# Stepwise mutation of a minibinder against a fasciclin domain-containing protein

The target was a fasciclin domain-containing protein.

Target sequence: MPQRRQFLLGACAALLPLPLLAQTAAQTQVQTTNVVDALAAAGNYDNFIEMVSRAGAVDTLRGAGPFTVLAPDNAAMAKMPNALREMLNPSTGGSGAQGQSPDRLRLGAFVNMHILEGRYTLAELMGRVTQVKTRNGNQVEFNGMQGNTIQAKIVGDSGFGVGGITIPLSPITLGARETVCSNGVLLPISEPLIQ

Starting binder sequence: DEEDEEEDEEYEKKFMKAIGKMLILLYLIEKKPGKVSAEEVKENIKKLFDYMYELAKKLKGSEEMLKKLEEMKEFFDEMMKAAKKSR

Modelled complex:
């Protein structure tokens, strides 16, 4: 609160007719469009949107939902390990014409790991521990018990329903800004869930 | 027909789930090499493909799915070689 007042004092000095309403809306953005079109309008999710498109998930995410998208921006996508990047974005693109390329299934796996069925706002995740299954079947644990931040981590094993390697993945911190869309919620992340 | 289309969508979902687990395993090899062995990753990938082959045998029209599984296995074999080489 105090740092926001200091930040806003420079902008709000005396002349804005409705400054508080505009500033309150800036913490939770409301968009009249679906989650995919809102990501496109934001302008810094081009790499993730390209994967969503090549995975064939655009029409689904324009549907009724509700969806929650853990959206890695372009900088977050750049942190992906090289082997994963090459697997998800092979330089020799087959044609996208038939949609039967192994690339669609690989991209679908990655994309669906970042999509939740349901509406999970920052307010709903704060103050509790919540486990949610992604559209790819992975479990994500949101830990909202760490003060004013919410951490997300893939939990469980990497096995196939019968035990396997314990996953030593590190948690990431959700961005402080959410966008409420017509069919869901966008939660920004600064690193992919696999990190 | 509609029933076959729904089975194909369900099957693709299971394949994507298996691929997701392989992505996690490959990440562990590259970023956390002391936490998991390449042999453990190879064994888990083998188990995933064995599971998917068994599932395909239970479904009608399995020949096309088995071909897709072979193509995916070849791709992941190349990925595993690349991951080992980077160690």
């Amino acid at each position: 609160m105090p740092q926001r007042r200091q930040f806003l004092l420079g902008a709000c000095a005396a002349l804005l007719p409705l400054p508080l309403l505009a500033q309150t809306a800036a913490q939770t953005q409301v968009q009249t469009t679906n989650v995919v079109d809102a990501l496109a309008a934001a302008g810094n999710y081009d790499n993730f949107i390209e994967m969503v498109s090549r995975a064939g998930a655009v029409d689904t995410l324009r549907g009724a939902g509700p969806f929650t998208v853990l959206a890695p921006d372009n900088a977050a996508m750049a942190k992906m390990p090289n082997a994963l990047r090459e697997m998800l974005n092979p330089s020799t693109g087959g044609s996208g014409a038939q949609g039967q390329s192994p690339d669609r299934l690989r991209l679908g796996a990655f994309v669906n790991m970042h999509i939740l069925e349901g509406r999970y706002t920052l307010a709903e995740l704060m103050g509790r521990v919540t486990q949610v299954k992604t559209r790819n079947g992975n479990q994500v644990e949101f830990n909202g018990m760490q003060g004013n931040t919410i951490q997300a981590k893939i939990v469980g094993d990497s096995g196939f329903g019968v035990g396997g390697i314990t996953i030593p993945l590190s948690p990431i911190t959700l961005g402080a800004r959410e966008t409420v869309c017509s069919n869901g919620v966008l939660l920004p992340i600064s690193e992919p869930l696999i990190q | 027909d509609e029933e076959d289309e729904e089975e194909d969508e369900e099957y693709e979902k299971k394949f994507m789930k298996a691929i997701g687990k392989m992505l996690i395993l490959l990440y562990l090899i590259e970023k956390k090499p002391g936490k998991v062995s390449a042999e453990e990753v190879k064994e888990n990938i083998k188990k995933l493909f064995d599971y998917m082959y068994e599932l395909a045998k239970k479904l009608k029209g399995s020949e096309e799915m088995l071909k897709k599984l072979e193509e995916m296995k070849e791709f992941f074999d190349e990925m595993m070689k690349a991951a080992k080489k980077s160690r």

None of these binders was made or tested; all structures and binding effects are predictions.

## Step 1: K32L

With K32L, predicted binding suffered. Binder Lys32, in a loop, had packed against target Pro168 and hydrogen-bonded to its backbone and to Ser170. The variant could not be placed reliably on the target. A leucine side chain cannot form hydrogen bonds, which may explain the decline. The starting design remained the running best.

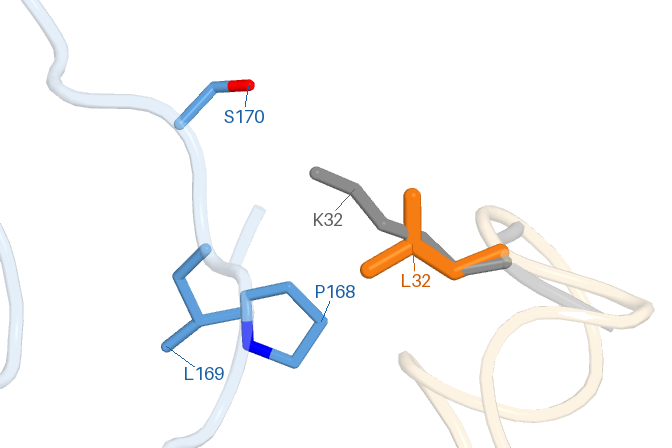
K32L beside target Pro168, Leu169 and Ser170, with the old side chain gray, the new one orange and target residues blue. Only one of the repeated predictions is pictured each time, with dashes for its possible hydrogen bonds; some don't hold up in repeat predictions, and the text doesn't count them.

## Step 2: L23F and K31V

Relative to the running best, L23F with K31V was predicted to strongly disfavor complex formation. In binder helix 1, Leu23 had contacted target Met87 and Phe110, and Lys31 had rested on target Pro81. No dependable binding mode emerged. The larger phenylalanine may have crowded its site, but the mutations were not separated, and both were dropped.

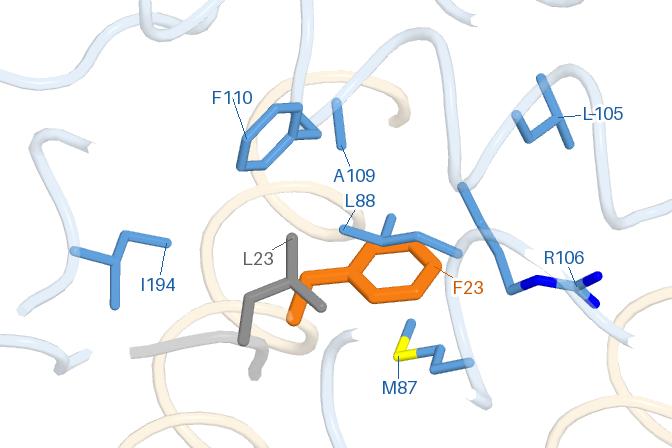
L23F overlaid on the earlier pose, near target Met87, Leu88 and Phe110.

## Step 3: L25F and I45M

Following L25F and I45M, the complex showed essentially unchanged predicted binding. In helix 1, binder Leu25 had only grazed target Ile165, whereas Phe25 packed against Ile165 and Ile167. Position 45, in helix 2, made no lasting target contact with either side chain. Losses elsewhere, including the salt bridge from binder Glu12 to target Arg104, may have offset the added packing. Neither mutation was kept.

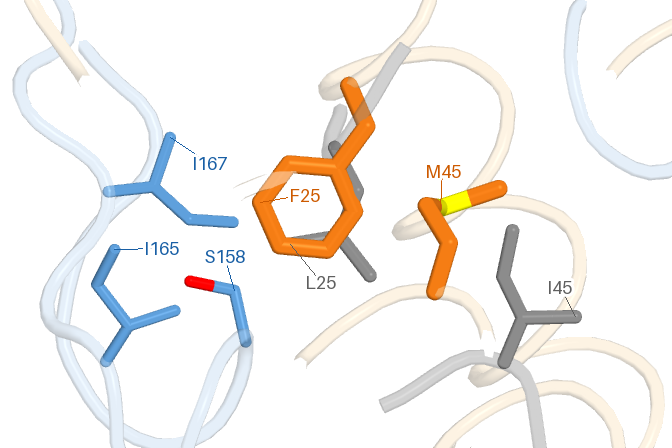
L25F and I45M with target Ser158, Ile165 and Ile167.

## Step 4: K68D

In this binder, K68D boosted predicted binding. Lys68, in binder helix 3, had lacked a stable target contact, while Asp68 formed a salt bridge with target Arg106 and packed against Pro102. Reversing the charge probably turned an unfavorable neighbor of the arginine into a partner. This variant became the running best.

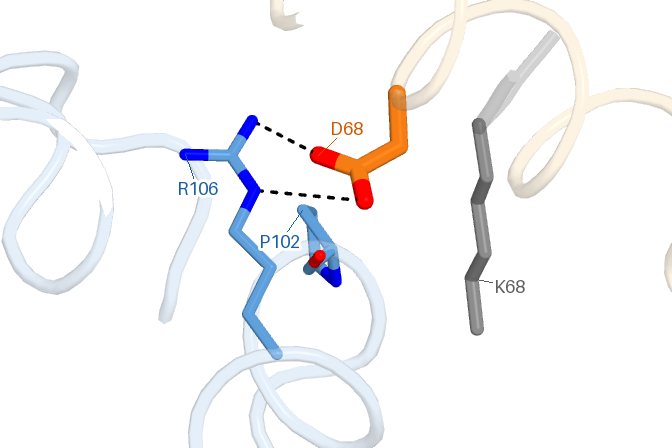
K68D near target Pro102 and Arg106, with the old binder overlaid on the new pose.

## Step 5: M16L

With M16L, modelled binding suffered severely. Binder Met16, in helix 1, had lain across target Leu105, Gly108 and Ala109. Leu16 kept the backbone hydrogen bond to target Asn136 but packed only against Leu105. Methionine's long, flexible chain apparently reached a shallow surface that branched leucine could not. The mutation was discarded.

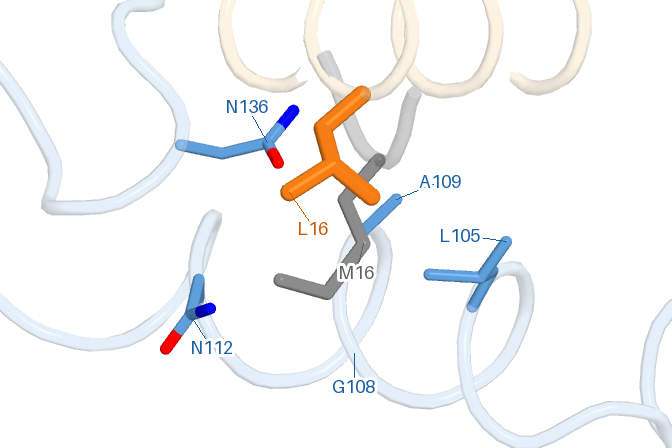
M16L with target Leu105, Gly108, Ala109 and Asn136.

## Step 6: K31W

Relative to the running best, K31W was expected to disfavor complex formation. Both side chains at this helix 1 position packed against target Pro81, so the large ring found no new partner. Neighboring binder Lys32 lost its hydrogen bond to the target Pro168 backbone, which may have contributed. Lys31 was retained.

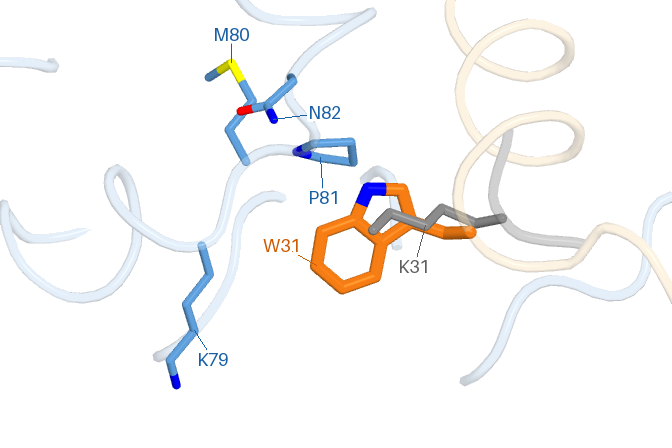
K31W beside target Lys79, Met80, Pro81 and Asn82.

## Step 7: E12R and K32E

Following E12R and K32E, computed binding stayed about the same. In helix 1, binder Arg12 lost the contacts that glutamate had made with target Arg104 and Leu105. Binder Glu32 gave up target Pro168 but still hydrogen-bonded to Ser170. Together with step 1, this suggested that a polar side chain suited position 32, although the two mutations could have masked each other. Neither was carried forward from this step.

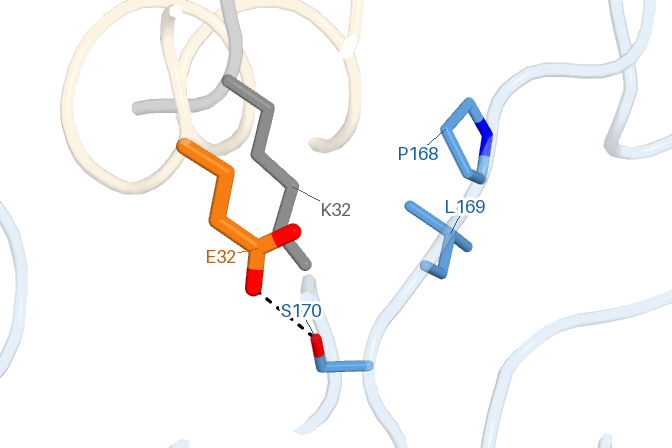
K32E beside target Pro168, Leu169 and Ser170.

## Step 8: K47F and M72W

In this binder, K47F with M72W sharply reduced predicted binding. Lys47, in binder helix 2, had only brushed target Phe160 and Val162, while Met72, in binder helix 3, had packed against target Met87 and Arg106. The variant's placement was too uncertain to assign contacts. Tryptophan may have been too bulky, but either mutation could have been responsible. Both were rejected.

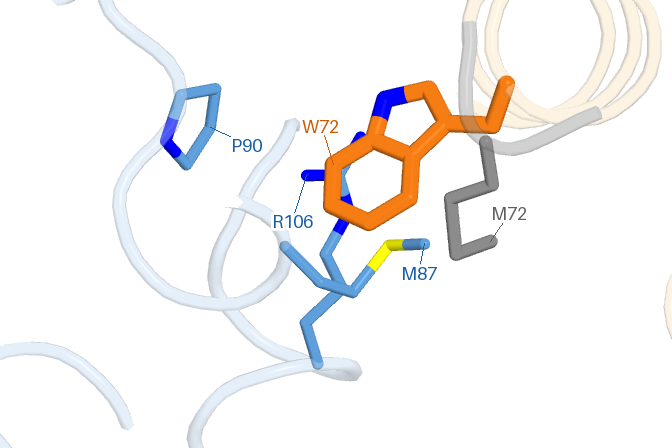
M72W overlaid on the earlier pose, near target Met87, Pro90 and Arg106.

## Step 9: L28R and L48A

With L28R and L48A, predicted binding was largely unaffected. Binder Arg28, in helix 1, still packed against target Ile167 and exchanged leucine's packing against Pro168 for a hydrogen bond to that residue's backbone. Binder Ala48, in helix 2, kept contact with target Phe160 despite its smaller size. Both replacements seemed to preserve the original roles, and the running best was left as it was.

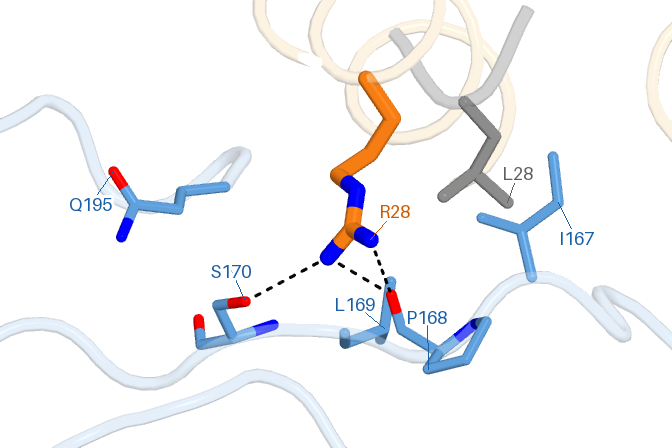
L28R with target Ile167, Pro168 and Leu169.

## Step 10: L48P

Relative to the running best, L48P was computed to disfavor complex formation heavily. Binder Pro48 no longer engaged target Phe160, and binder Asp68 lost contact with target Pro102. Since alanine had appeared tolerable here, smaller size alone was an unlikely cause. Proline, which lacks a backbone amide hydrogen, more probably disturbed helix 2. Leu48 was retained.

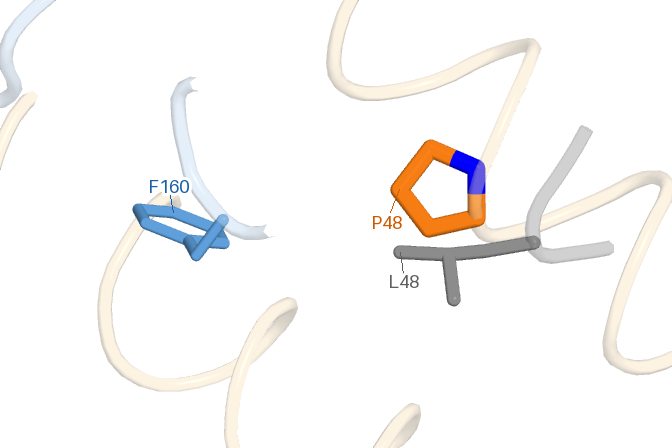
L48P beside target Phe160.

## Step 11: M16I and L23I

Following M16I and L23I, both in helix 1, the complex showed greatly impaired predicted binding. Binder Ile16 touched only target Ala109, losing Leu105, Gly108 and the hydrogen bond to Asn136. Binder Ile23 kept target Leu88 and traded Met87 for Leu84, Phe110 and Ile194. The losses at position 16 echoed step 5, and β-branched isoleucine generally suits helices less well, but neither mutation was isolated. Both were dropped.

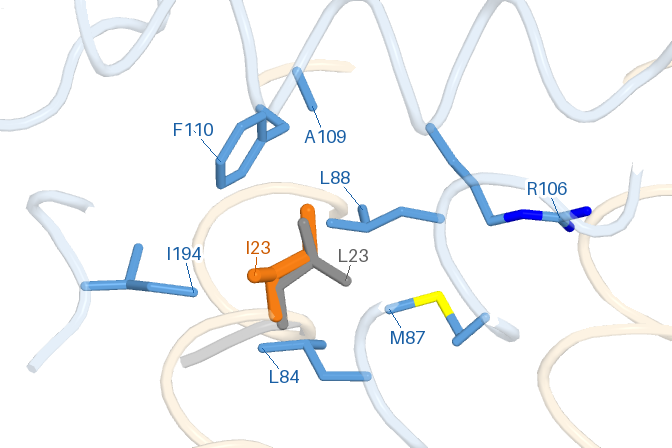
L23I among target Leu84, Met87, Leu88, Phe110 and Ile194.

## Step 12: K21R

In this binder, K21R did not appreciably alter modelled binding. Lys21, in binder helix 1, had skimmed the target segment from Asp157 to Phe160. Arg21 formed a salt bridge with target Asp157 and packed against Phe160. These added contacts left the neutral result unexplained, and the mutation was not kept.

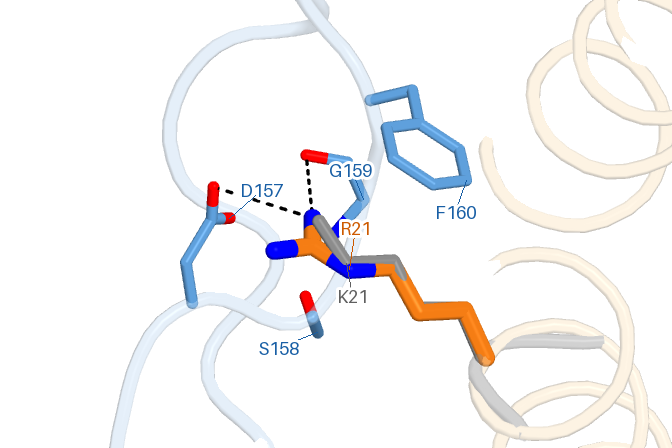
K21R beside target Asp157, Ser158, Gly159 and Phe160.

## Step 13: E12R and E40K

With E12R and E40K, predicted binding improved. Binder Arg12 again lost the contacts with target Arg104 and Leu105. In helix 2, binder Glu40 had packed against target Ile165, whereas Lys40 only grazed Ile165, Thr166 and Ile167. These local changes did not explain the gain.

Elsewhere, binder Lys17 gained a backbone hydrogen bond to target Asn138, binder Lys31 bonded to the target Lys79 backbone, and binder Glu64 met target Leu105. The binder may have settled into a better position, although neither mutation could be credited alone. Both joined K68D in the running best.

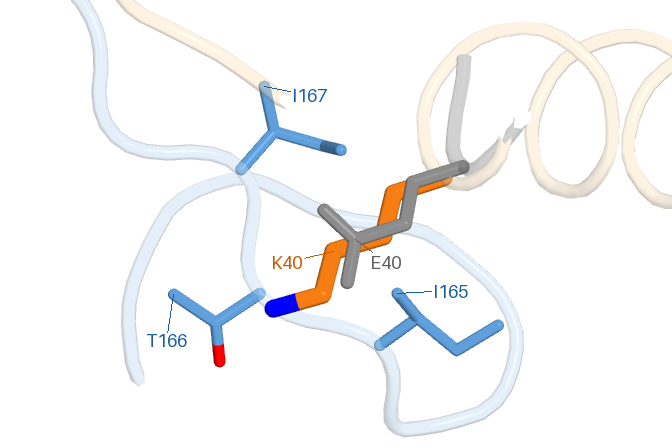
E40K near target Ile165, Thr166 and Ile167, with the old binder overlaid on the new pose.

## Step 14: L26V

Relative to the running best, L26V was predicted to disfavor complex formation. Binder Leu26, in helix 1, had scarcely reached target Met87, while Val26 packed against Ala83, Leu84 and Met87. However, binder Ile24 lost target Ile194, and binder Tyr27 lost target Leu84. Closer local packing may have come at the expense of these neighbors. Leu26 was retained.

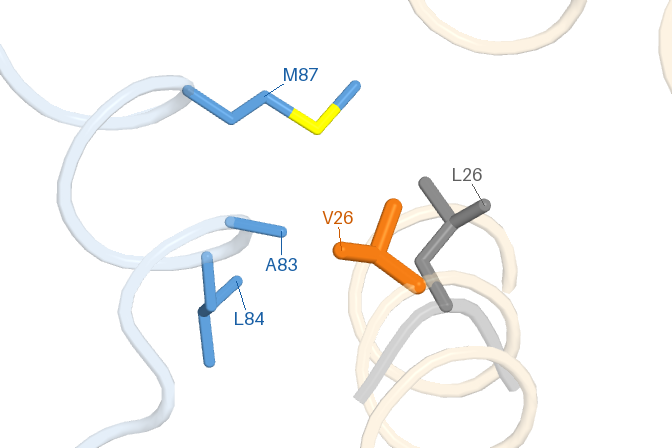
L26V with target Ala83, Leu84 and Met87.

## Step 15: K17F

Following K17F, the complex showed impaired computed binding. Binder Phe17, in helix 1, still packed against target Gly137 and Asn138 but lost the backbone hydrogen bond to Asn138. Binder Val36 also lost contact with target Ile167. A rigid aromatic ring probably suited the polar Asn138 region less well than flexible lysine. The mutation was discarded.

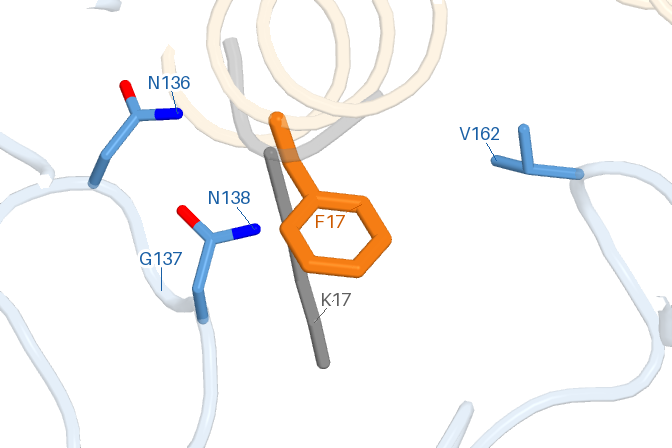
K17F beside target Asn136, Gly137, Asn138 and Val162.

## The best design and the target's preferences

The best design came from step 13 and carried E12R, E40K and K68D. It was predicted to bind far better than the start, and its interface was modelled with confidence.

Final binder sequence: DEEDEEEDEEYRKKFMKAIGKMLILLYLIEKKPGKVSAEKVKENIKKLFDYMYELAKKLKGSEEMLKDLEEMKEFFDEMMKAAKKSR

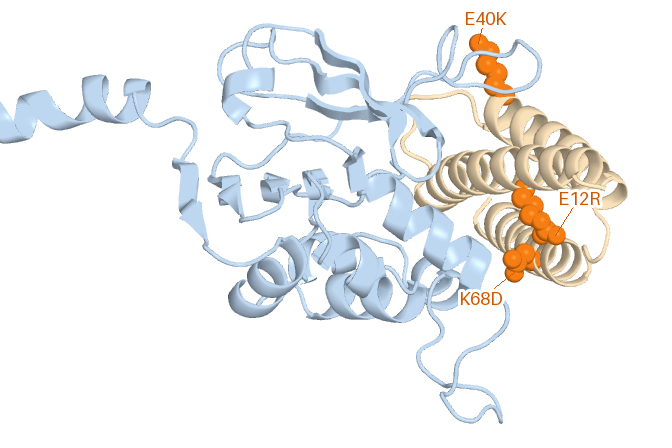
The final complex, with the target pale blue, the binder pale orange and the side chains changed from the start as orange spheres.

The predictions favored a hydrophobic face on binder helix 1. Met16 and Ile19 covered target Leu105 and Ala109, while binder Leu23, Ile24 and Tyr27 engaged the target surface around Leu84, Phe110 and Ile194. Position 16 did best with unbranched methionine, position 26 with leucine, and positions 17 and 31 with lysine rather than an aromatic residue.

On helix 3, they favored an acidic residue at position 68, which joined binder Glu71 in pairing with target Arg106, while binder Met72 and Phe75 covered target Met87. Basic residues at binder positions 12 and 40 were favored as a pair.

The predictions argued against proline at binder position 48, leucine at position 32 and, less certainly, larger aromatic side chains at positions 23 and 72. Additional contacts at a mutated position did not by themselves ensure better predicted binding.